Scientist: The target is the addiction module toxin RelE from a Syntrophomonadaceae bacterium: MADNKIEQLKKLLLEKYKTRVFFSSEAIKDYKSFSPGKRNDVLKLILKQAEKGALFKPDGNANRCEGQLHQFAKIKSKQLNLRIIYQPQLGPDDVVDMGIIAIGPRDDLEVYKMAIRRLADE

The starting minibinder is: EPRKIEATIGDYRFSLERIRDEKGKPQVKFTLSKEGDPPDTYELPGSNAMDEALSIILLLADDLDEDLDLEEE

Predicted starting complex, target first:
Amino acid sequence: MADNKIEQLKKLLLEKYKTRVFFSSEAIKDYKSFSPGKRNDVLKLILKQAEKGALFKPDGNANRCEGQLHQFAKIKSKQLNLRIIYQPQLGPDDVVDMGIIAIGPRDDLEVYKMAIRRLADE
Amino acid sequence: EPRKIEATIGDYRFSLERIRDEKGKPQVKFTLSKEGDPPDTYELPGSNAMDEALSIILLLADDLDEDLDLEEE
Repeated sequence: MADNKIEQLKKLLLEKYKTRVFFSSEAIKDYKSFSPGKRNDVLKLILKQAEKGALFKPDGNANRCEGQLHQFAKIKSKQLNLRIIYQPQLGPDDVVDMGIIAIGPRDDLEVYKMAIRRLADE
Repeated sequence: EPRKIEATIGDYRFSLERIRDEKGKPQVKFTLSKEGDPPDTYELPGSNAMDEALSIILLLADDLDEDLDLEEE
């Protein structure tokens, strides 16, 4: 049931926004720890960011130089109390890979610690 | 390429230090502490681990609206 919505998101992002989203196993656990309504909010935030990615091109993030394209970025919503850490990369087929690393409450900065800790799992 | 980077942001103190594992492979030792808490330490594999960890620390600094005070060695 819940996994079907992630697959629908993956299909939509690839078809409409040339973006390949994937969730690490740890990020799946983060997602599943939320209520169904909050899970939908997570997916909507990811969708909105991928839509902006097509509009913002790799050099569109104001706080990043071109050499940081393959580093980490964040999606945050104060209203929804969510923060998502992801890694954007340009794939070999010119599709943007959007690797979801960690998902957590916006008012809890632990999501950054979670993201760094998960670098050790590579 | 610095061997060690230390930073303070608000109540957070971190360090990133180039080390070698038991087999001689390069790694980065990441230490994170918050005031009143015992420090956490992780070994981060990969040749880009320093830059990856620093990228995430910069995202944290942006959220705290605090100056990032880096000390390199």

None of these binders has been made or tested, so all structures and binding effects are predictions.

The first candidate is E52R. The binder's helical E52 rests against the target's F72 and L119, near its E122. True or false: E52R is predicted to weaken binding.

Colleague: False, predicted binding becomes far stronger. R52 keeps those nonpolar contacts and forms a salt bridge with the target's E122, so turning repulsion into attraction probably explains the gain. This candidate becomes the parent, the design that further substitutions build on.

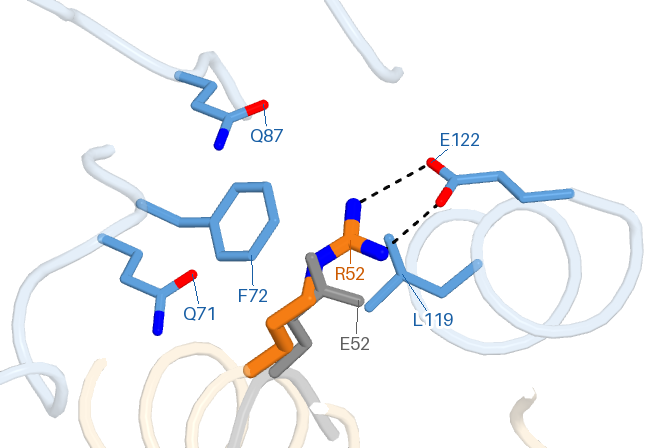
E52R is shown with the old side chain gray, the new one orange, and target residues including F72, L119 and E122 blue. Each close-up shows one of several predicted models, with close polar atoms joined by dashes; a bond that most other predictions lack is treated as absent in the text.

Scientist: Next along the binder's helix, A53 just grazes the target's I116. Is the A53E candidate a weaker or stronger partner?

Colleague: Far weaker, the predictions suggest. No reliable bound arrangement emerges, so there are no new contacts to describe. A larger, charged side chain probably fits poorly beside the target's nonpolar I116. The parent keeps A53.

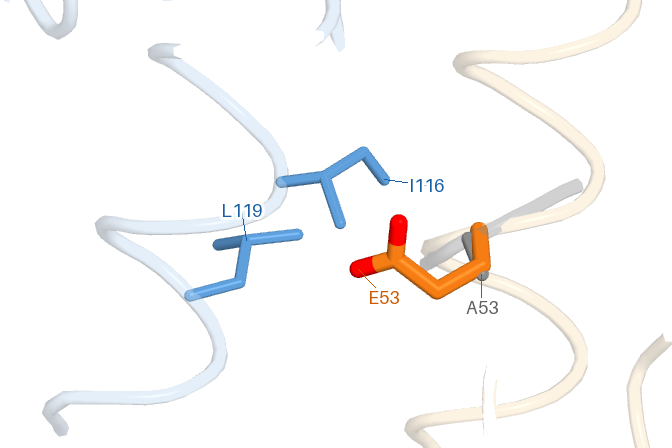
A53E is laid onto the parent's pose, beside target residues I116 and L119.

Scientist: The binder's helical D63 forms a salt bridge with the target's R83 and hydrogen bonds with its Y112 and R106. Does D63Y make a better or a worse binder?

Colleague: A much worse one is predicted, and its placement on the target is uncertain. Tyrosine removes the charge that pairs with R83 and may also crowd this polar site. D63 stays.

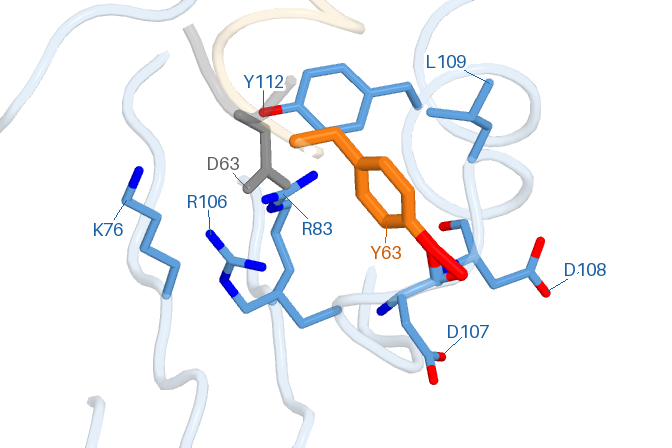
D63Y is shown among target residues including K76, R83, R106 and Y112.

Scientist: T41, on the binder's fourth strand, makes no lasting contact with the target. Does T41I strengthen binding?

Colleague: Yes, it strengthens modelled binding. I41 makes no lasting contact either, though the binder's D63 gains a salt bridge with the target's K76 and packing against its R106. Isoleucine suits strands and may steady the sheet, but local contacts don't explain the gain. T41I joins E52R in the parent.

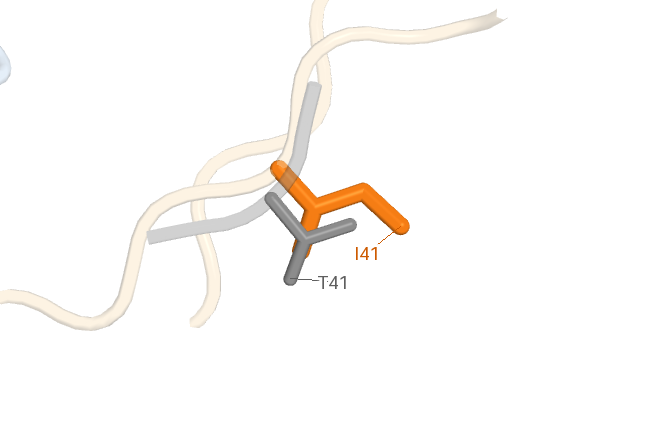
T41I is shown with no target residue near enough to draw.

Scientist: The binder's helical L59 nestles among the target's P58, F72, A73, K74, I85 and Y112. True or false: L59D would outperform the parent.

Colleague: False, it is expected to fall far short, with no dependable binding geometry. The likely cost is putting a short, charged group into a largely nonpolar pocket, where it would have to shed its water.

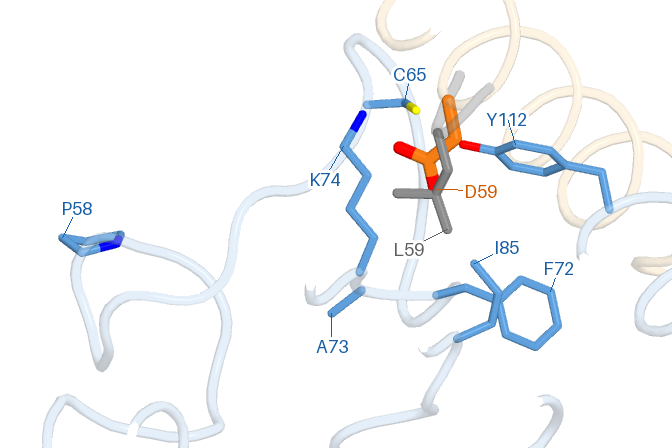
L59D is shown with target residues including P58, F72, I85 and Y112.

Scientist: Then the parent still has L59 in that pocket. Would ordering L59Q give me a better binder than I have now?

Colleague: No, a far worse one by prediction, again without a trustworthy pose. Glutamine is neutral and closer to leucine in size, so charge alone cannot explain both results. The pocket seems to need a hydrophobic side chain, and L59 stays.

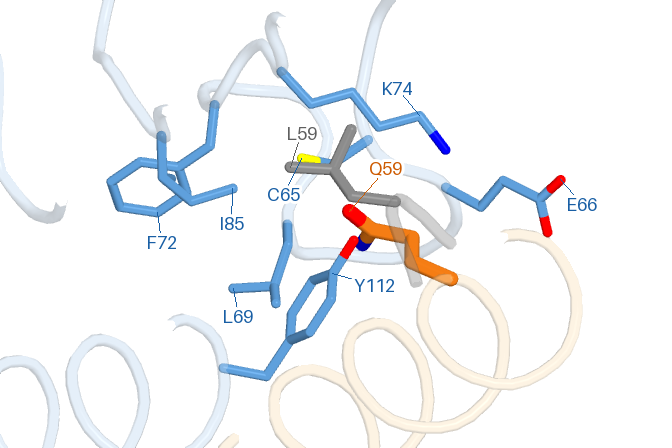
L59Q is shown with target residues including F72, K74, I85 and Y112.

Scientist: The neighboring L60 of the binder leans on the target's L109 and Y112. True or false: L60F makes it a weaker binder.

Colleague: True, computed binding weakens. F60 touches the same residues, but the binder's L64 loses the target's L109, and the binder's D63 loses its backbone hydrogen bond to the target's R106. The ring may be too bulky to let its neighbors settle. The parent is unchanged.

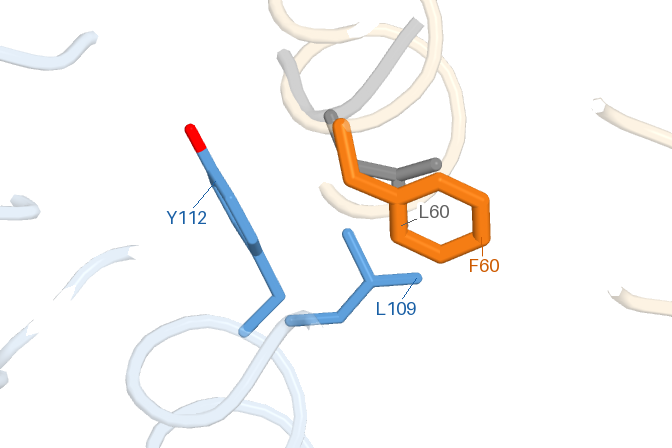
L60F is shown beside target residues L109 and Y112.

Scientist: On the binder's third strand, L32 lies against the target's K113. Is the L32Q candidate a weaker or stronger partner?

Colleague: Weaker, according to the predictions. Q32 still reaches K113, but losses elsewhere include the binder's Y12 contact with the target's L109. Lysine has a long nonpolar stem, which leucine probably covers better than glutamine does. L32 is retained.

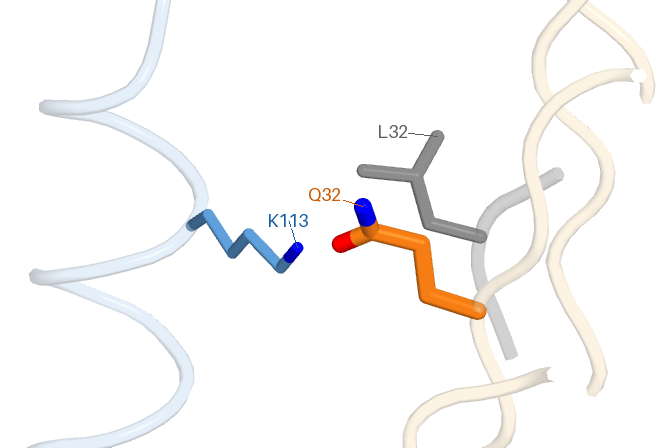
L32Q is shown next to target residue K113.

Scientist: Back on the binder's helix, R52 touches the target's F72 and L119 and pairs with its E122. Does R52T make the binder better or worse?

Colleague: Worse, as modelled. T52 retains the nonpolar contacts but loses the salt bridge, and the binder's S55 loses its hydrogen bonds to the target backbone at L69 and F72. This suggests that arginine contributes more than relief from glutamate's repulsion. R52 stays.

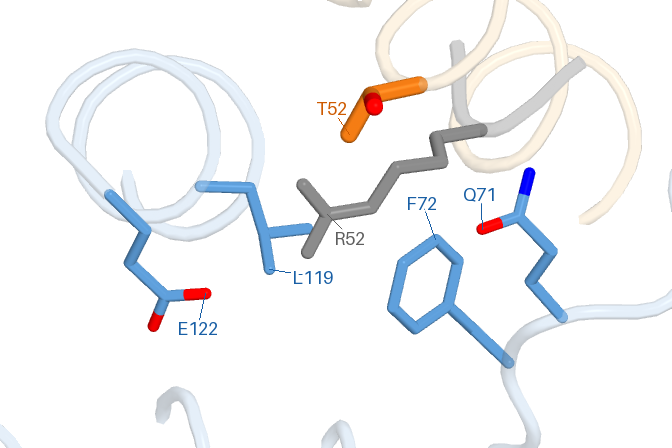
R52T is shown with target residues Q71, F72, L119 and E122.

Scientist: The parent's D63 now has salt bridges to the target's K76 and R83, along with its hydrogen bonds. Does D63Q strengthen binding?

Colleague: No, predicted binding gets far weaker. Q63 hydrogen bonds to the target's R83, Y112 and R106 backbone, but the salt bridges are gone. Together with the tyrosine result, this suggests that the basic patch needs a negative charge. The parent keeps D63.

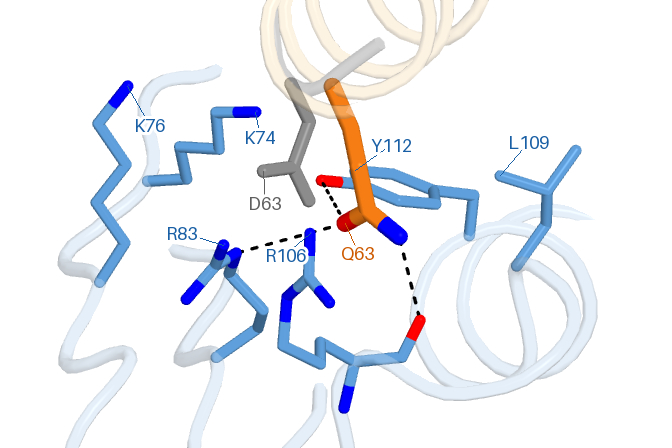
D63Q is shown among target residues including K76, R83, R106 and Y112.

Scientist: A61, in the binder's helix, has no persistent target contact. True or false: A61S would outperform the parent.

Colleague: False, it is computed to underperform by a wide margin. S61 has no persistent contact either, and the binder's S55 loses its hydrogen bond to the target's L69 backbone. That hardly explains so large a drop, though serine may make the helix less stable. A61 stays.

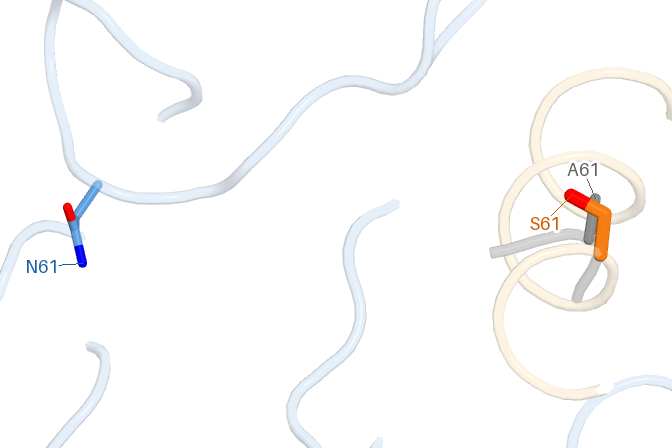
A61S is shown near target residue N61.

Scientist: L68, in a binder loop, only brushes the target's N61. Would ordering L68H give me a better binder?

Colleague: No, an equivalent one is expected. H68 finds no steady partner, and the target's K76 trades its salt bridge with the binder's D63 for one with the binder's E66. This peripheral leucine seems to contribute little, and the substitution is not carried forward.

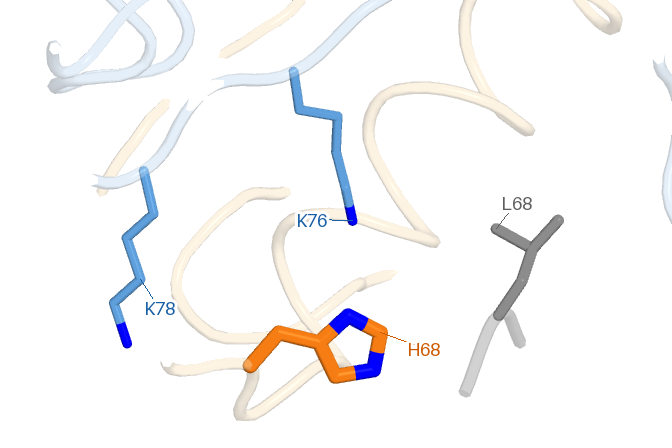
L68H is shown with the parent laid onto the new pose, near target residues K76 and K78.

Scientist: E72, on the binder's fifth strand, forms a salt bridge with the target's R64. True or false: E72Y weakens binding.

Colleague: False; predicted binding barely shifts. Y72 gives up the bridge and makes no stable contact in its place. A salt bridge at the rim may be worth little because water competes for both charges. The parent stands.

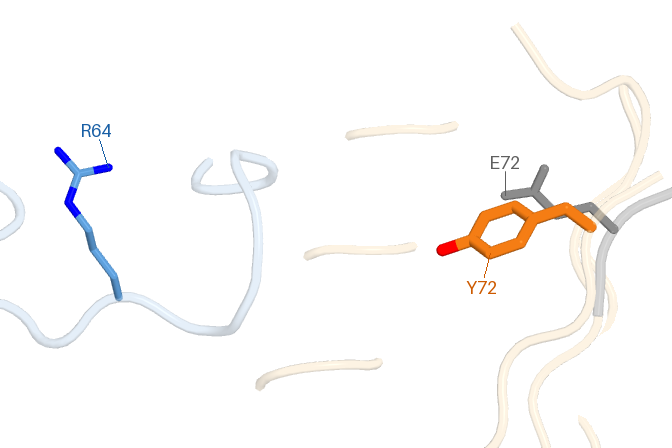
E72Y is shown beside target residue R64.

Scientist: The binder's helical I56 sits against the target's F72, Y112 and I116. Is the I56V candidate a weaker or stronger partner?

Colleague: Weaker, the predictions indicate. V56 reaches the same residues, but with one carbon fewer it probably fills the space less snugly. I56 is kept.

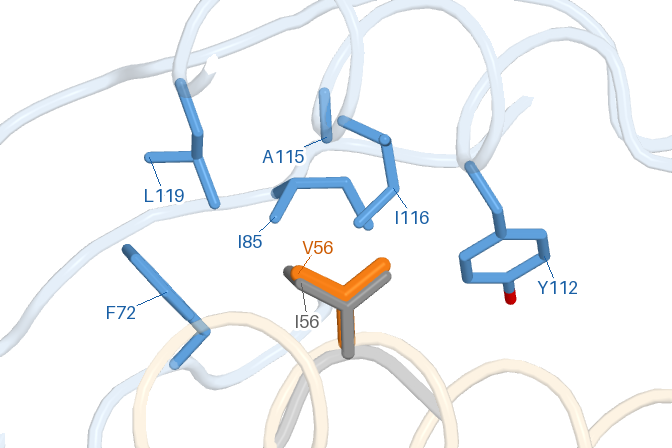
I56V is shown with target residues including F72, Y112 and I116.

Scientist: Return to the binder's A61, which lacks a steady target contact. Does A61T give a better or a worse binder?

Colleague: A worse one, as computed. T61 has no steady contact either, and the binder even gains a backbone hydrogen bond from L59 to the target's Y112, so contacts don't explain the loss. Serine and threonine both favor helices less than alanine, which may be the shared cause. A61 remains.

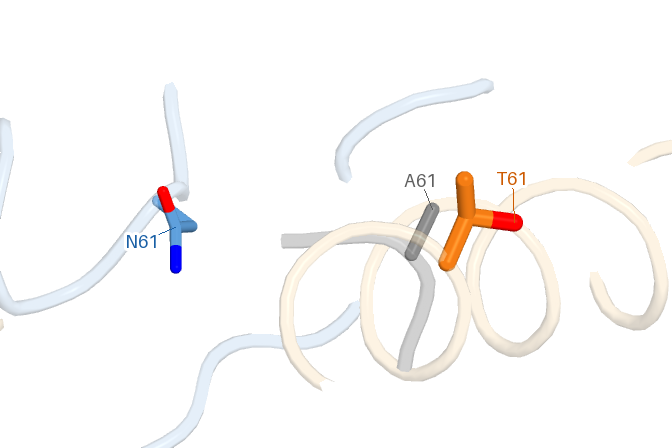
A61T is shown near target residue N61.

Scientist: The parent's L60 still rests on the target's L109 and Y112. Does L60I strengthen binding?

Colleague: Yes, it is predicted to, and it is carried forward. I60 keeps the same partners, and the binder's L32 now reaches the target's L109. However, the binder's L59 loses the target's I85 and a backbone hydrogen bond to its K74, and the binder's D63 loses its bridge to the target's K76, so the contacts give no clear explanation. Since phenylalanine fares worse here, shape probably matters more than added bulk.

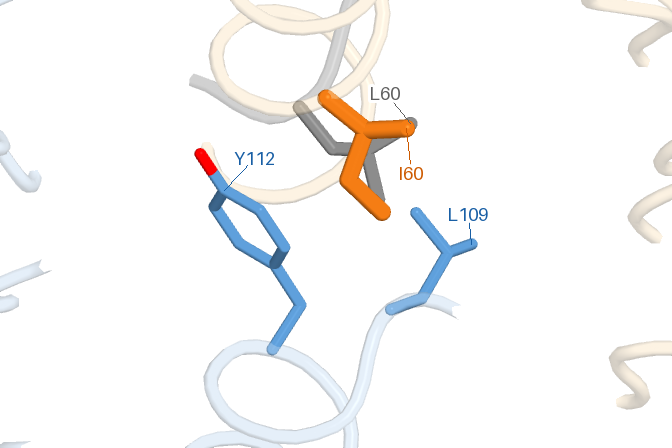
L60I is shown beside target residues L109 and Y112.

Scientist: Which candidate is best overall?

Colleague: The one combining T41I, E52R and L60I, predicted to bind far better than the start: EPRKIEATIGDYRFSLERIRDEKGKPQVKFTLSKEGDPPDIYELPGSNAMDRALSIILLIADDLDEDLDLEEE

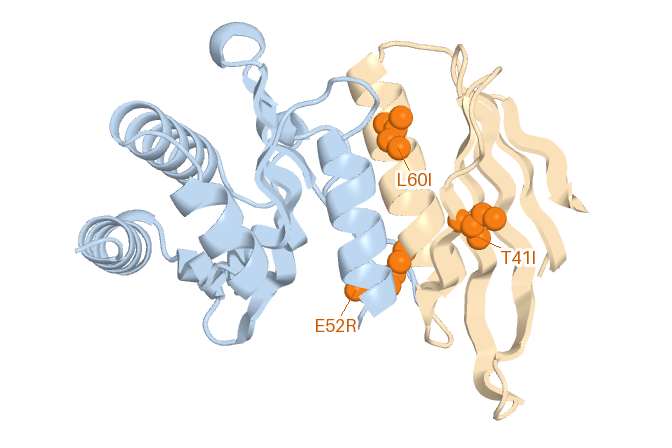
The final complex has the target in pale blue and the binder in pale orange, with the T41I, E52R and L60I side chains as orange spheres.

Scientist: What does this target want from a binder?

Colleague: The predictions favor a helix with closely fitting aliphatic side chains, I56, L59 and I60, against the target's F72, L109, Y112 and I116. The binder's sheet extends that surface, laying F30, L32, Y42 and L44 along the target's helix. Around it, they favor complementary charges: the binder's R52 opposite the target's E122, and its D63 opposite the target's R83. Away from direct contact, they prefer isoleucine at binder position 41 and alanine at 61.

They disfavor polar replacements for the binder's L32, L59 or A61, glutamate at 52 or 53, and loss of the charge at 52 or 63. Even among nonpolar residues, fit appears to matter, since both a smaller valine at 56 and a bulkier phenylalanine at 60 weaken predicted binding.